# Substitutions in a minibinder against a Bacillota Group-Specific protein

The target is the Group-Specific protein from Bacillota.

Target sequence: MKKRMEQIEEILSCEENSAGVRLKELVEALELEVTNQNLLKVTSILHMNPKFKKIYAYEDSRVITLYQLLQNKPLEVTE

Starting binder sequence: SYRSKLELLLDYVIAVADVEGSKEAMGSLRKAIELFKKVPSLQNDRKILNPVIAAAKSIPGNKEAEDIVKEVAKNQ

This is the structural model for those sequences.
Amino acid sequence: MKKRMEQIEEILSCEENSAGVRLKELVEALELEVTNQNLLKVTSILHMNPKFKKIYAYEDSRVITLYQLLQNKPLEVTE
Amino acid sequence: SYRSKLELLLDYVIAVADVEGSKEAMGSLRKAIELFKKVPSLQNDRKILNPVIAAAKSIPGNKEAEDIVKEVAKNQ
Repeated sequence: MKKRMEQIEEILSCEENSAGVRLKELVEALELEVTNQNLLKVTSILHMNPKFKKIYAYEDSRVITLYQLLQNKPLEVTE
Repeated sequence: SYRSKLELLLDYVIAVADVEGSKEAMGSLRKAIELFKKVPSLQNDRKILNPVIAAAKSIPGNKEAEDIVKEVAKNQ
């Protein structure tokens, strides 16, 4: 069974999501109910891991957050 | 660290405002601002000011949130 972080990484790696994903959309893509507990859980995972980039954006005169996968080639590079 | 904890709480405020709306988010924002004001190192931390302002701006048309932005900006 995949860990939540791996599932988030897979979702954010999709080309259709490369511009960034709203938190509620990410929670839905994980097949989780959009509850305050799940919002906090997913936000915590995104916050704790530096591979995830947060972007502030404006929509309808208010700030929202979008999340992207930070473009790195860390573990796939062999020496 | 207090910065990391505040950043997480501020991101949560923005998420709640996006899903639940202003009233629920405002409660969380008040808790975040209490932490910000309680810890002197945070009030002088240039890296936390934009996140604080961003969270307050996630709650549009709210006088209390607007006042928070003004207060935070004034202390810089």

None of these binders has been made or tested, so every structure and binding effect is a prediction.

## Helix 1 and the loop after helix 3

What does N62D do to the starting binder? It is expected to leave affinity about the same. Neither asparagine nor aspartate at this loop position keeps a steady contact with the target, so the new charge probably has little to act on. The starting design remains the running best.

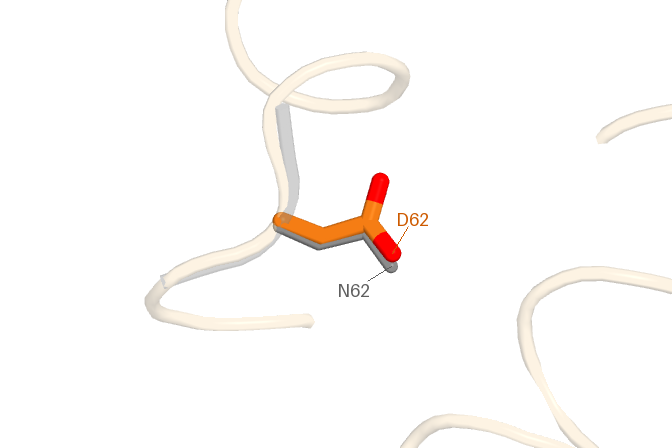
N62D, with the old side chain gray and the new one orange; target residues, blue in the close-ups, are too distant to be drawn here. Here and below, any dashes link polar atoms that lie close in one sampled model; some don't hold up in repeat predictions, and the text doesn't count them.

How does L8V+Y12L, in helix 1, affect the complex? The pair is predicted to stabilize it and becomes the running best. Binder L8 lies against target T43, S44 and H47, while the shorter valine leaves S44. At binder position 12, leucine keeps the tyrosine's contact with target L40 and trades target N36 for L39.

An aliphatic side chain plausibly suits those target leucines, though neither substitution is tested alone. Nearby, binder E7 gains a hydrogen bond to target H47 as binder S4 loses a backbone hydrogen bond to it.

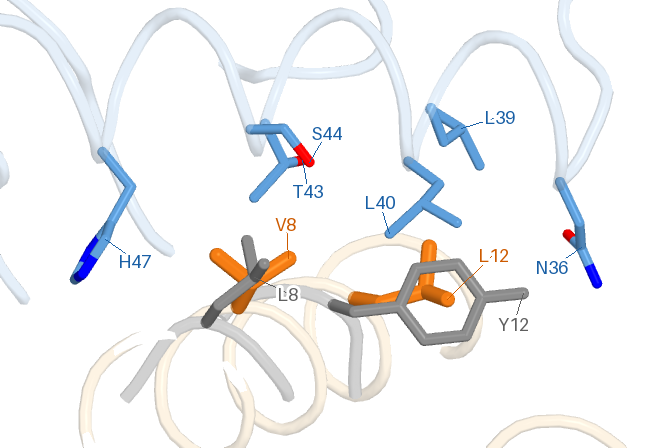
L8V+Y12L beside target N36, L39, L40, T43, S44 and H47.

What follows from S58W+P60D? This mutant is expected to hurt binding badly and is dropped. In the running best, S58 in helix 3 grazes target R62 and V63, and the loop residue P60 rests on target R62. The mutant cannot be placed reliably on the target, so its contacts are unknown. Tryptophan may crowd the site, or losing proline may loosen the loop.

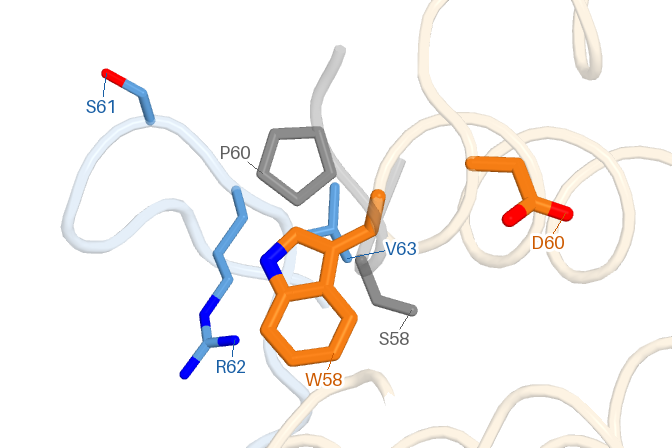
S58W+P60D laid onto the earlier design's pose, with target S61, R62 and V63.

How does the binder fare with E20N+P51M? The substitutions are expected to enhance affinity, and both are carried forward. In helix 1, E20 only brushes target N36, whereas the shorter, neutral asparagine forms a hydrogen bond with it. In helix 3, P51 lightly touches target Y56, and methionine extends that faint contact to target K54. Amides pair well because each can donate and accept hydrogen bonds, but the benefit could come from either substitution.

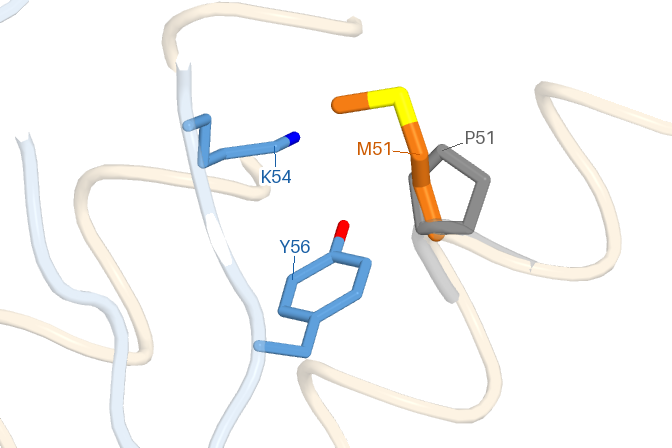
P51M near target K54 and Y56.

## Contacts with the target's helices and strands

What is the effect of V8M+I14L, both in helix 1? The pair is predicted to destabilize the complex greatly, so the running best stands. Binder V8 now touches only target H47, and methionine adds target S44. Binder I14 sits on the target strand residues Y56, V63, I64 and T65, and leucine loses T65. Binder D11 also loses its close packing with target K54. Isoleucine branches nearer the backbone than leucine and may fit the strands better, although M8 could share the blame.

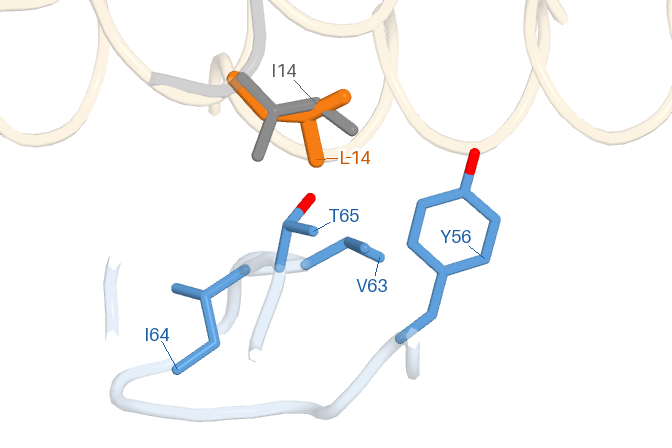
I14L against target Y56, V63, I64 and T65.

What happens when E7Y+M51Y introduces two tyrosines? They are expected to reduce affinity sharply, and neither is kept. Beforehand, binder E7 lies against target H47, and binder M51 skims target K54 and Y56. No dependable arrangement emerges for the mutant, so contacts cannot show whether one ring, both rings or the lost charge is responsible.

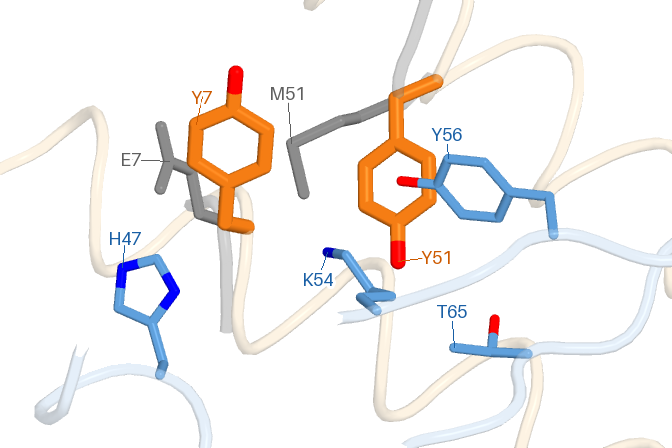
E7Y+M51Y with target H47, K54, Y56 and T65.

What does trimming a helix 1 side chain with V19A do? It is expected to help binding and joins the running best. Valine touches target K24, V34 and L39, while alanine reaches only K24. In exchange, binder D18 gains a salt bridge and a backbone hydrogen bond to target K24, and binder V16 meets target N36. The helix may settle differently around alanine, letting its neighbors gain more than this position gives up.

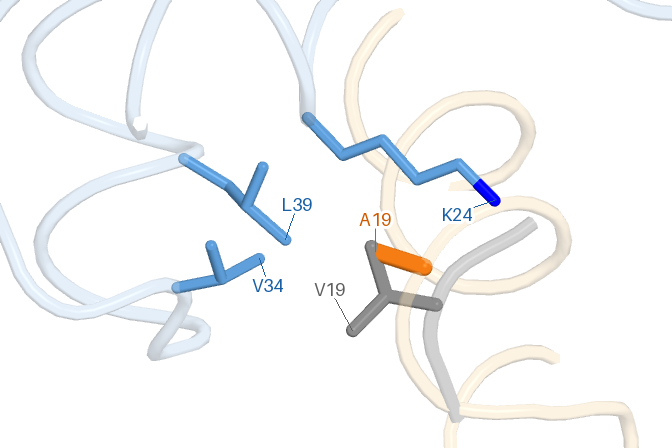
V19A beside target K24, V34 and L39.

How does the complex respond to D11R+K57A? The pair is predicted to destabilize it severely and is discarded. Binder D11 forms a salt bridge with target K54, while binder K57 lies along target V63 and shares a hydrogen bond with it, backbone to backbone. The mutant has no trustworthy bound model. Arginine facing a lysine suggests charge repulsion, but that cannot be separated from shortening residue 57.

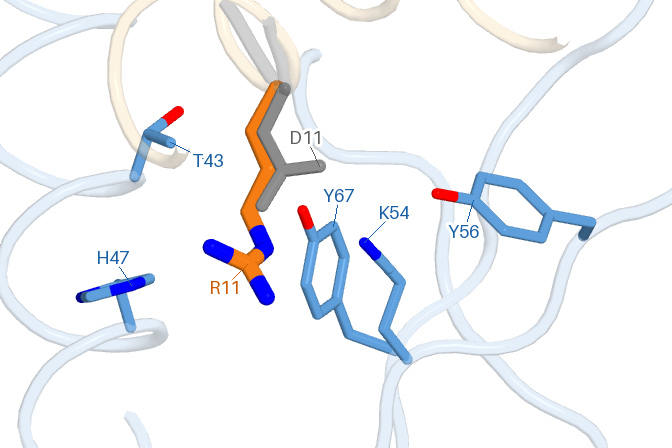
D11R laid onto the earlier design's pose, with target T43, H47, K54, Y56 and Y67.

## Around target R62 and Y56

What comes of D18F, in helix 1? It is expected to reduce affinity, so aspartate stays. Binder D18 forms salt bridges with target R22, K24 and R62, plus a backbone hydrogen bond to K24. Phenylalanine leans against R22 and K24 but makes none of those bonds. A new backbone hydrogen bond between binder A17 and target R62 apparently fails to compensate, which suggests that this basic patch prefers a negative charge.

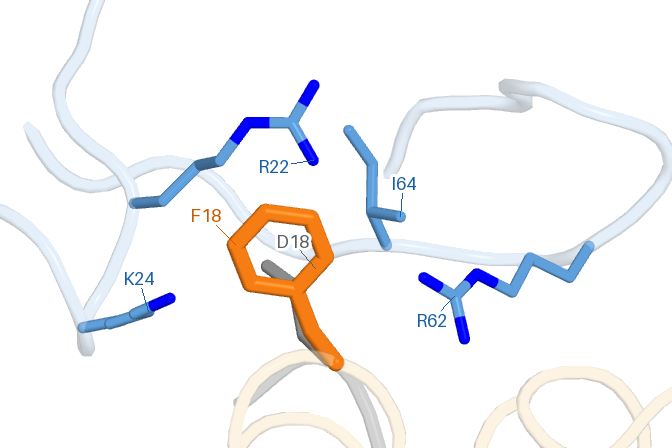
D18F among target R22, K24, R62 and I64.

Does P60K, in the binder's loop, alter binding? It is predicted to make little difference and is not adopted. Proline rests against target R62, whereas lysine reaches the target's own D60, forming a salt bridge and a hydrogen bond to its backbone. These bonds may merely offset the lost packing and rigidity, since exposed charges already interact well with water.

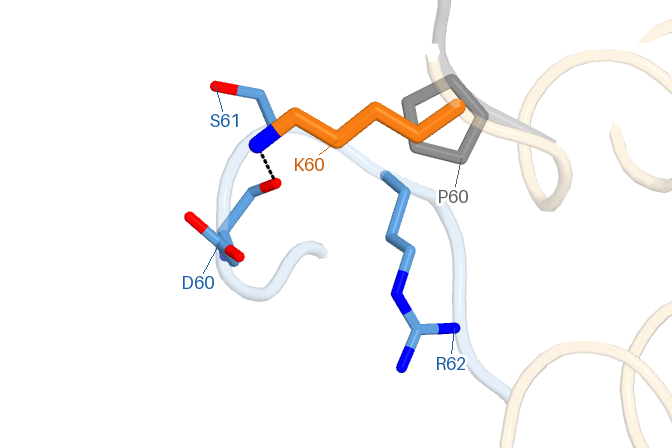
Binder P60K with target D60, S61 and R62.

What results from I14V+A54L? Affinity is expected to stay about level, and the running best is unchanged. Valine at binder position 14 keeps target V63, I64 and T65 but loses Y56. In helix 3, leucine retains A54's contact with target Y56 and adds V63. Growth of one side chain may make up for shrinkage of the other, and valine also preserves isoleucine's branch near the backbone.

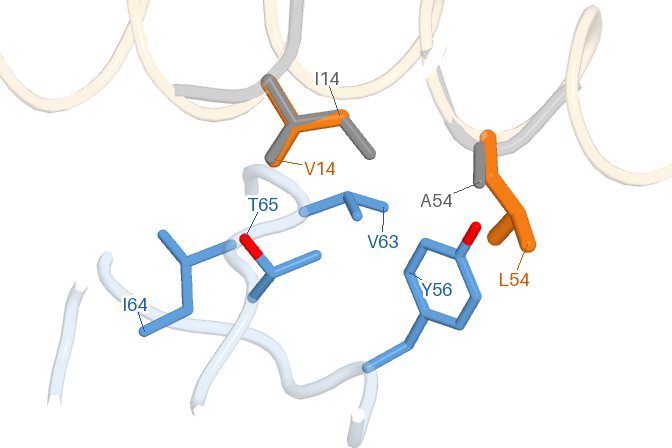
I14V+A54L against target Y56, V63, I64 and T65.

## The ends of helix 1 and the face of helix 3

Where does S4E+M51I leave the design? The mutant is expected to hurt binding greatly and is set aside. Binder S4 hardly reaches target H47, while glutamate makes fuller contact. Isoleucine at binder position 51, like methionine, only brushes target K54 and Y56. These contacts do not explain so large a loss.

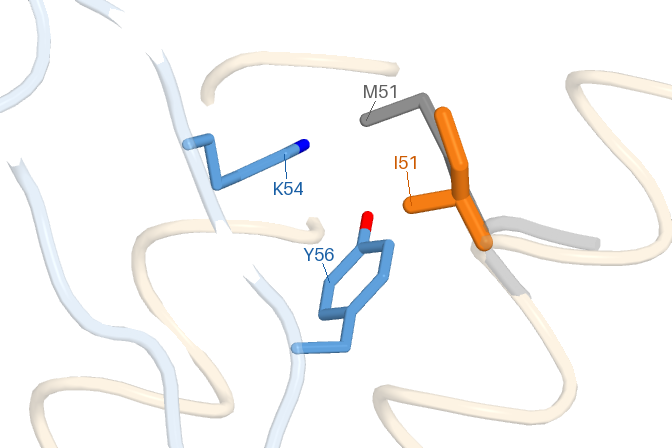
M51I near target K54 and Y56.

What about A19I+N20I? The complex is predicted to be about as stable as before, so A19 and N20 stay. Binder I19 extends beyond target K24 to L23, V27, V34 and L39. Binder I20 exchanges the hydrogen bond to target N36 for contact with V34 and L39.

Meanwhile, binder A15 leaves target L23, binder V16 leaves target N36, and binder D18 loses its backbone hydrogen bond to target K24 but keeps the salt bridge. The added hydrophobic packing seems to balance these losses, so there appears to be room for more than alanine here.

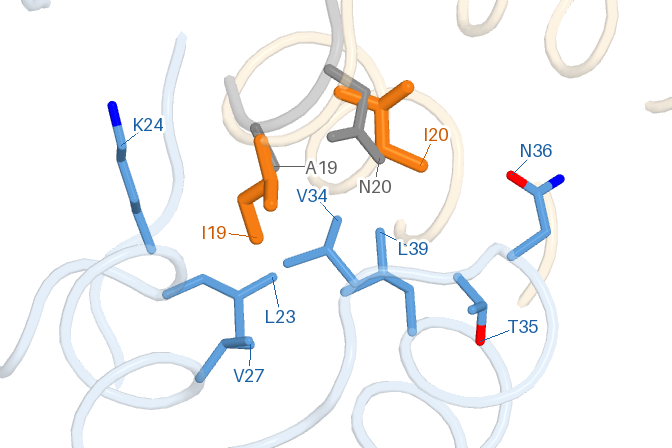
A19I+N20I with target L23, K24, V27, V34, T35, N36 and L39.

How does V8L+S58A compare with the running best? It is expected to reduce affinity and is not retained. The restored leucine touches target T43 and S44 as well as H47. Binder S58 by now sits against target V63, whereas alanine only grazes R62 and V63. The result fits a preference for valine at binder position 8, but the looser contact at 58 could also account for it.

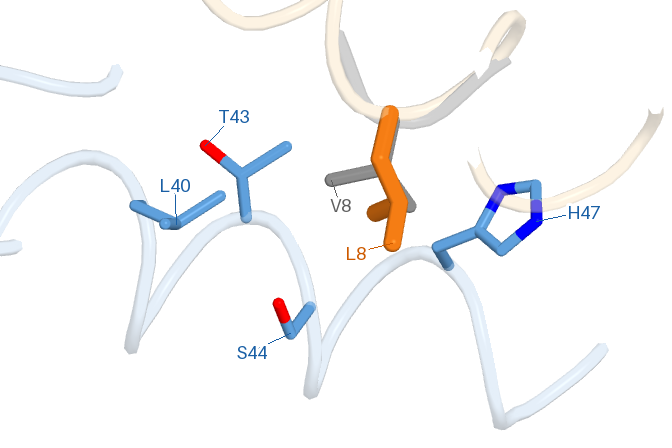
V8L beside target L40, T43, S44 and H47.

What does S4N+K57R change? It is expected neither to help nor to hurt appreciably, and the running best holds. Asparagine at binder position 4 meets target H47 more fully than serine does. Binder R57 preserves both the lysine's packing against target V63 and the hydrogen bond between their backbones, so one long, basic side chain appears able to replace the other.

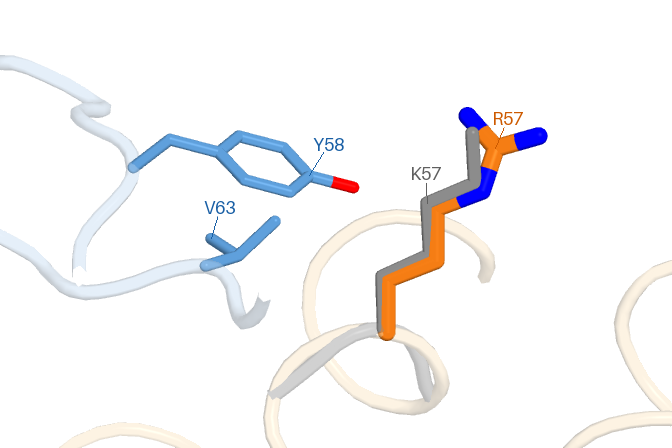
K57R with target Y58 and V63.

How does D11T+I14M, in the middle of helix 1, turn out? It is predicted to destabilize the complex strongly and is rejected. Threonine replaces the salt bridge to target K54 with a hydrogen bond and adds contact with target T43. Methionine keeps target Y56 and T65 but loses V63 and I64. The missing charge pair, the poorer coverage of the strands, or both could be responsible.

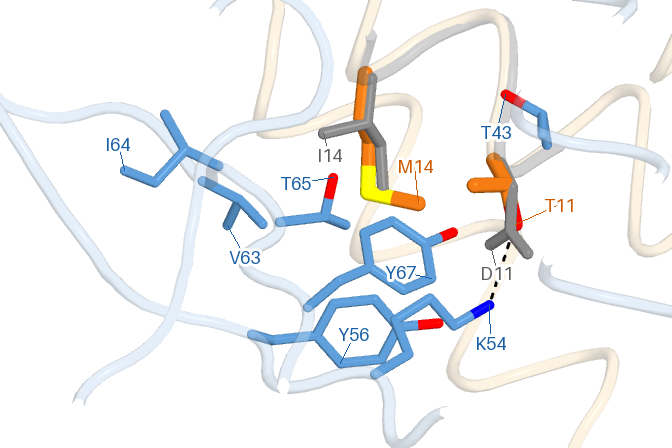
D11T+I14M with target T43, K54, Y56, V63, I64, T65 and Y67.

What is the effect of K57I, in helix 3? It is expected to hurt binding, so lysine is kept. Isoleucine still touches target V63, but the hydrogen bond between the backbones disappears. Binder D18 also loses its salt bridge and backbone hydrogen bond to target K24. A side chain branched near the backbone may shift the binder in a way that lysine and arginine do not.

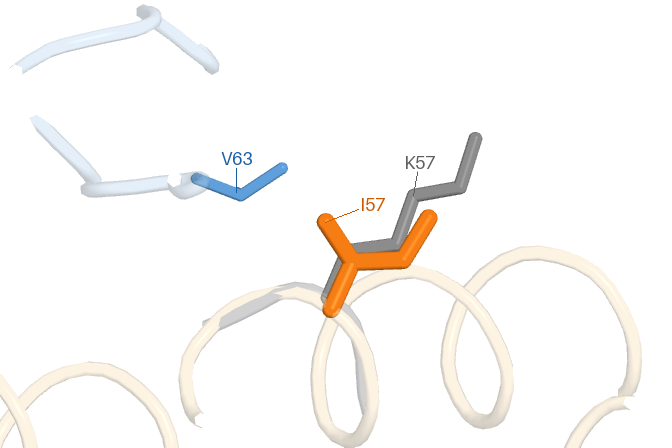
K57I beside target V63.

## The whole interface

The best design overall carries L8V+Y12L+V19A+E20N+P51M, which together are expected to enhance affinity greatly over the start.

Final binder sequence: SYRSKLEVLLDLVIAVADANGSKEAMGSLRKAIELFKKVPSLQNDRKILNMVIAAAKSIPGNKEAEDIVKEVAKNQ

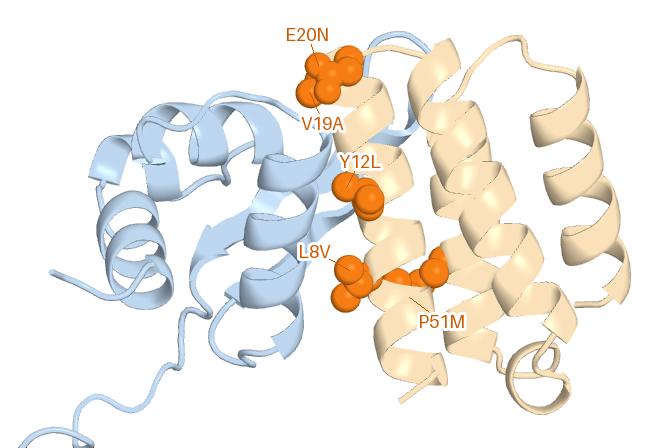
The final complex, with the target pale blue, the binder pale orange and the side chains that differ from the start as orange spheres.

The predictions favor a helix 1 that pairs acidic residues with the target's basic ones. Binder D18 faces target R22, K24 and R62, and its value is supported by a single substitution. Binder D11 faces target K54, though its evidence comes only from paired substitutions.

Around these charges, the favored binder has L12 against target L39 and L40, a compact V8 beside E7 at target H47, and I14 on the target's strands. Valine at 14 is tolerated alongside A54L. Alanine is preferred to valine at binder position 19, with N20 bonded to target N36, although isoleucines at both positions do about as well. In helix 3, the predictions favor lysine or arginine at 57, preserving the backbone hydrogen bond to target V63. The binder's loop accepts lysine at 60 or aspartate at 62 without gain.

The predictions argue against D18F and K57I directly. With less certainty about which substitution is at fault, they also disfavor removing the acid at binder position 11, leucine or methionine at 8 or 14, and the pairs S58W+P60D, E7Y+M51Y and S4E+M51I.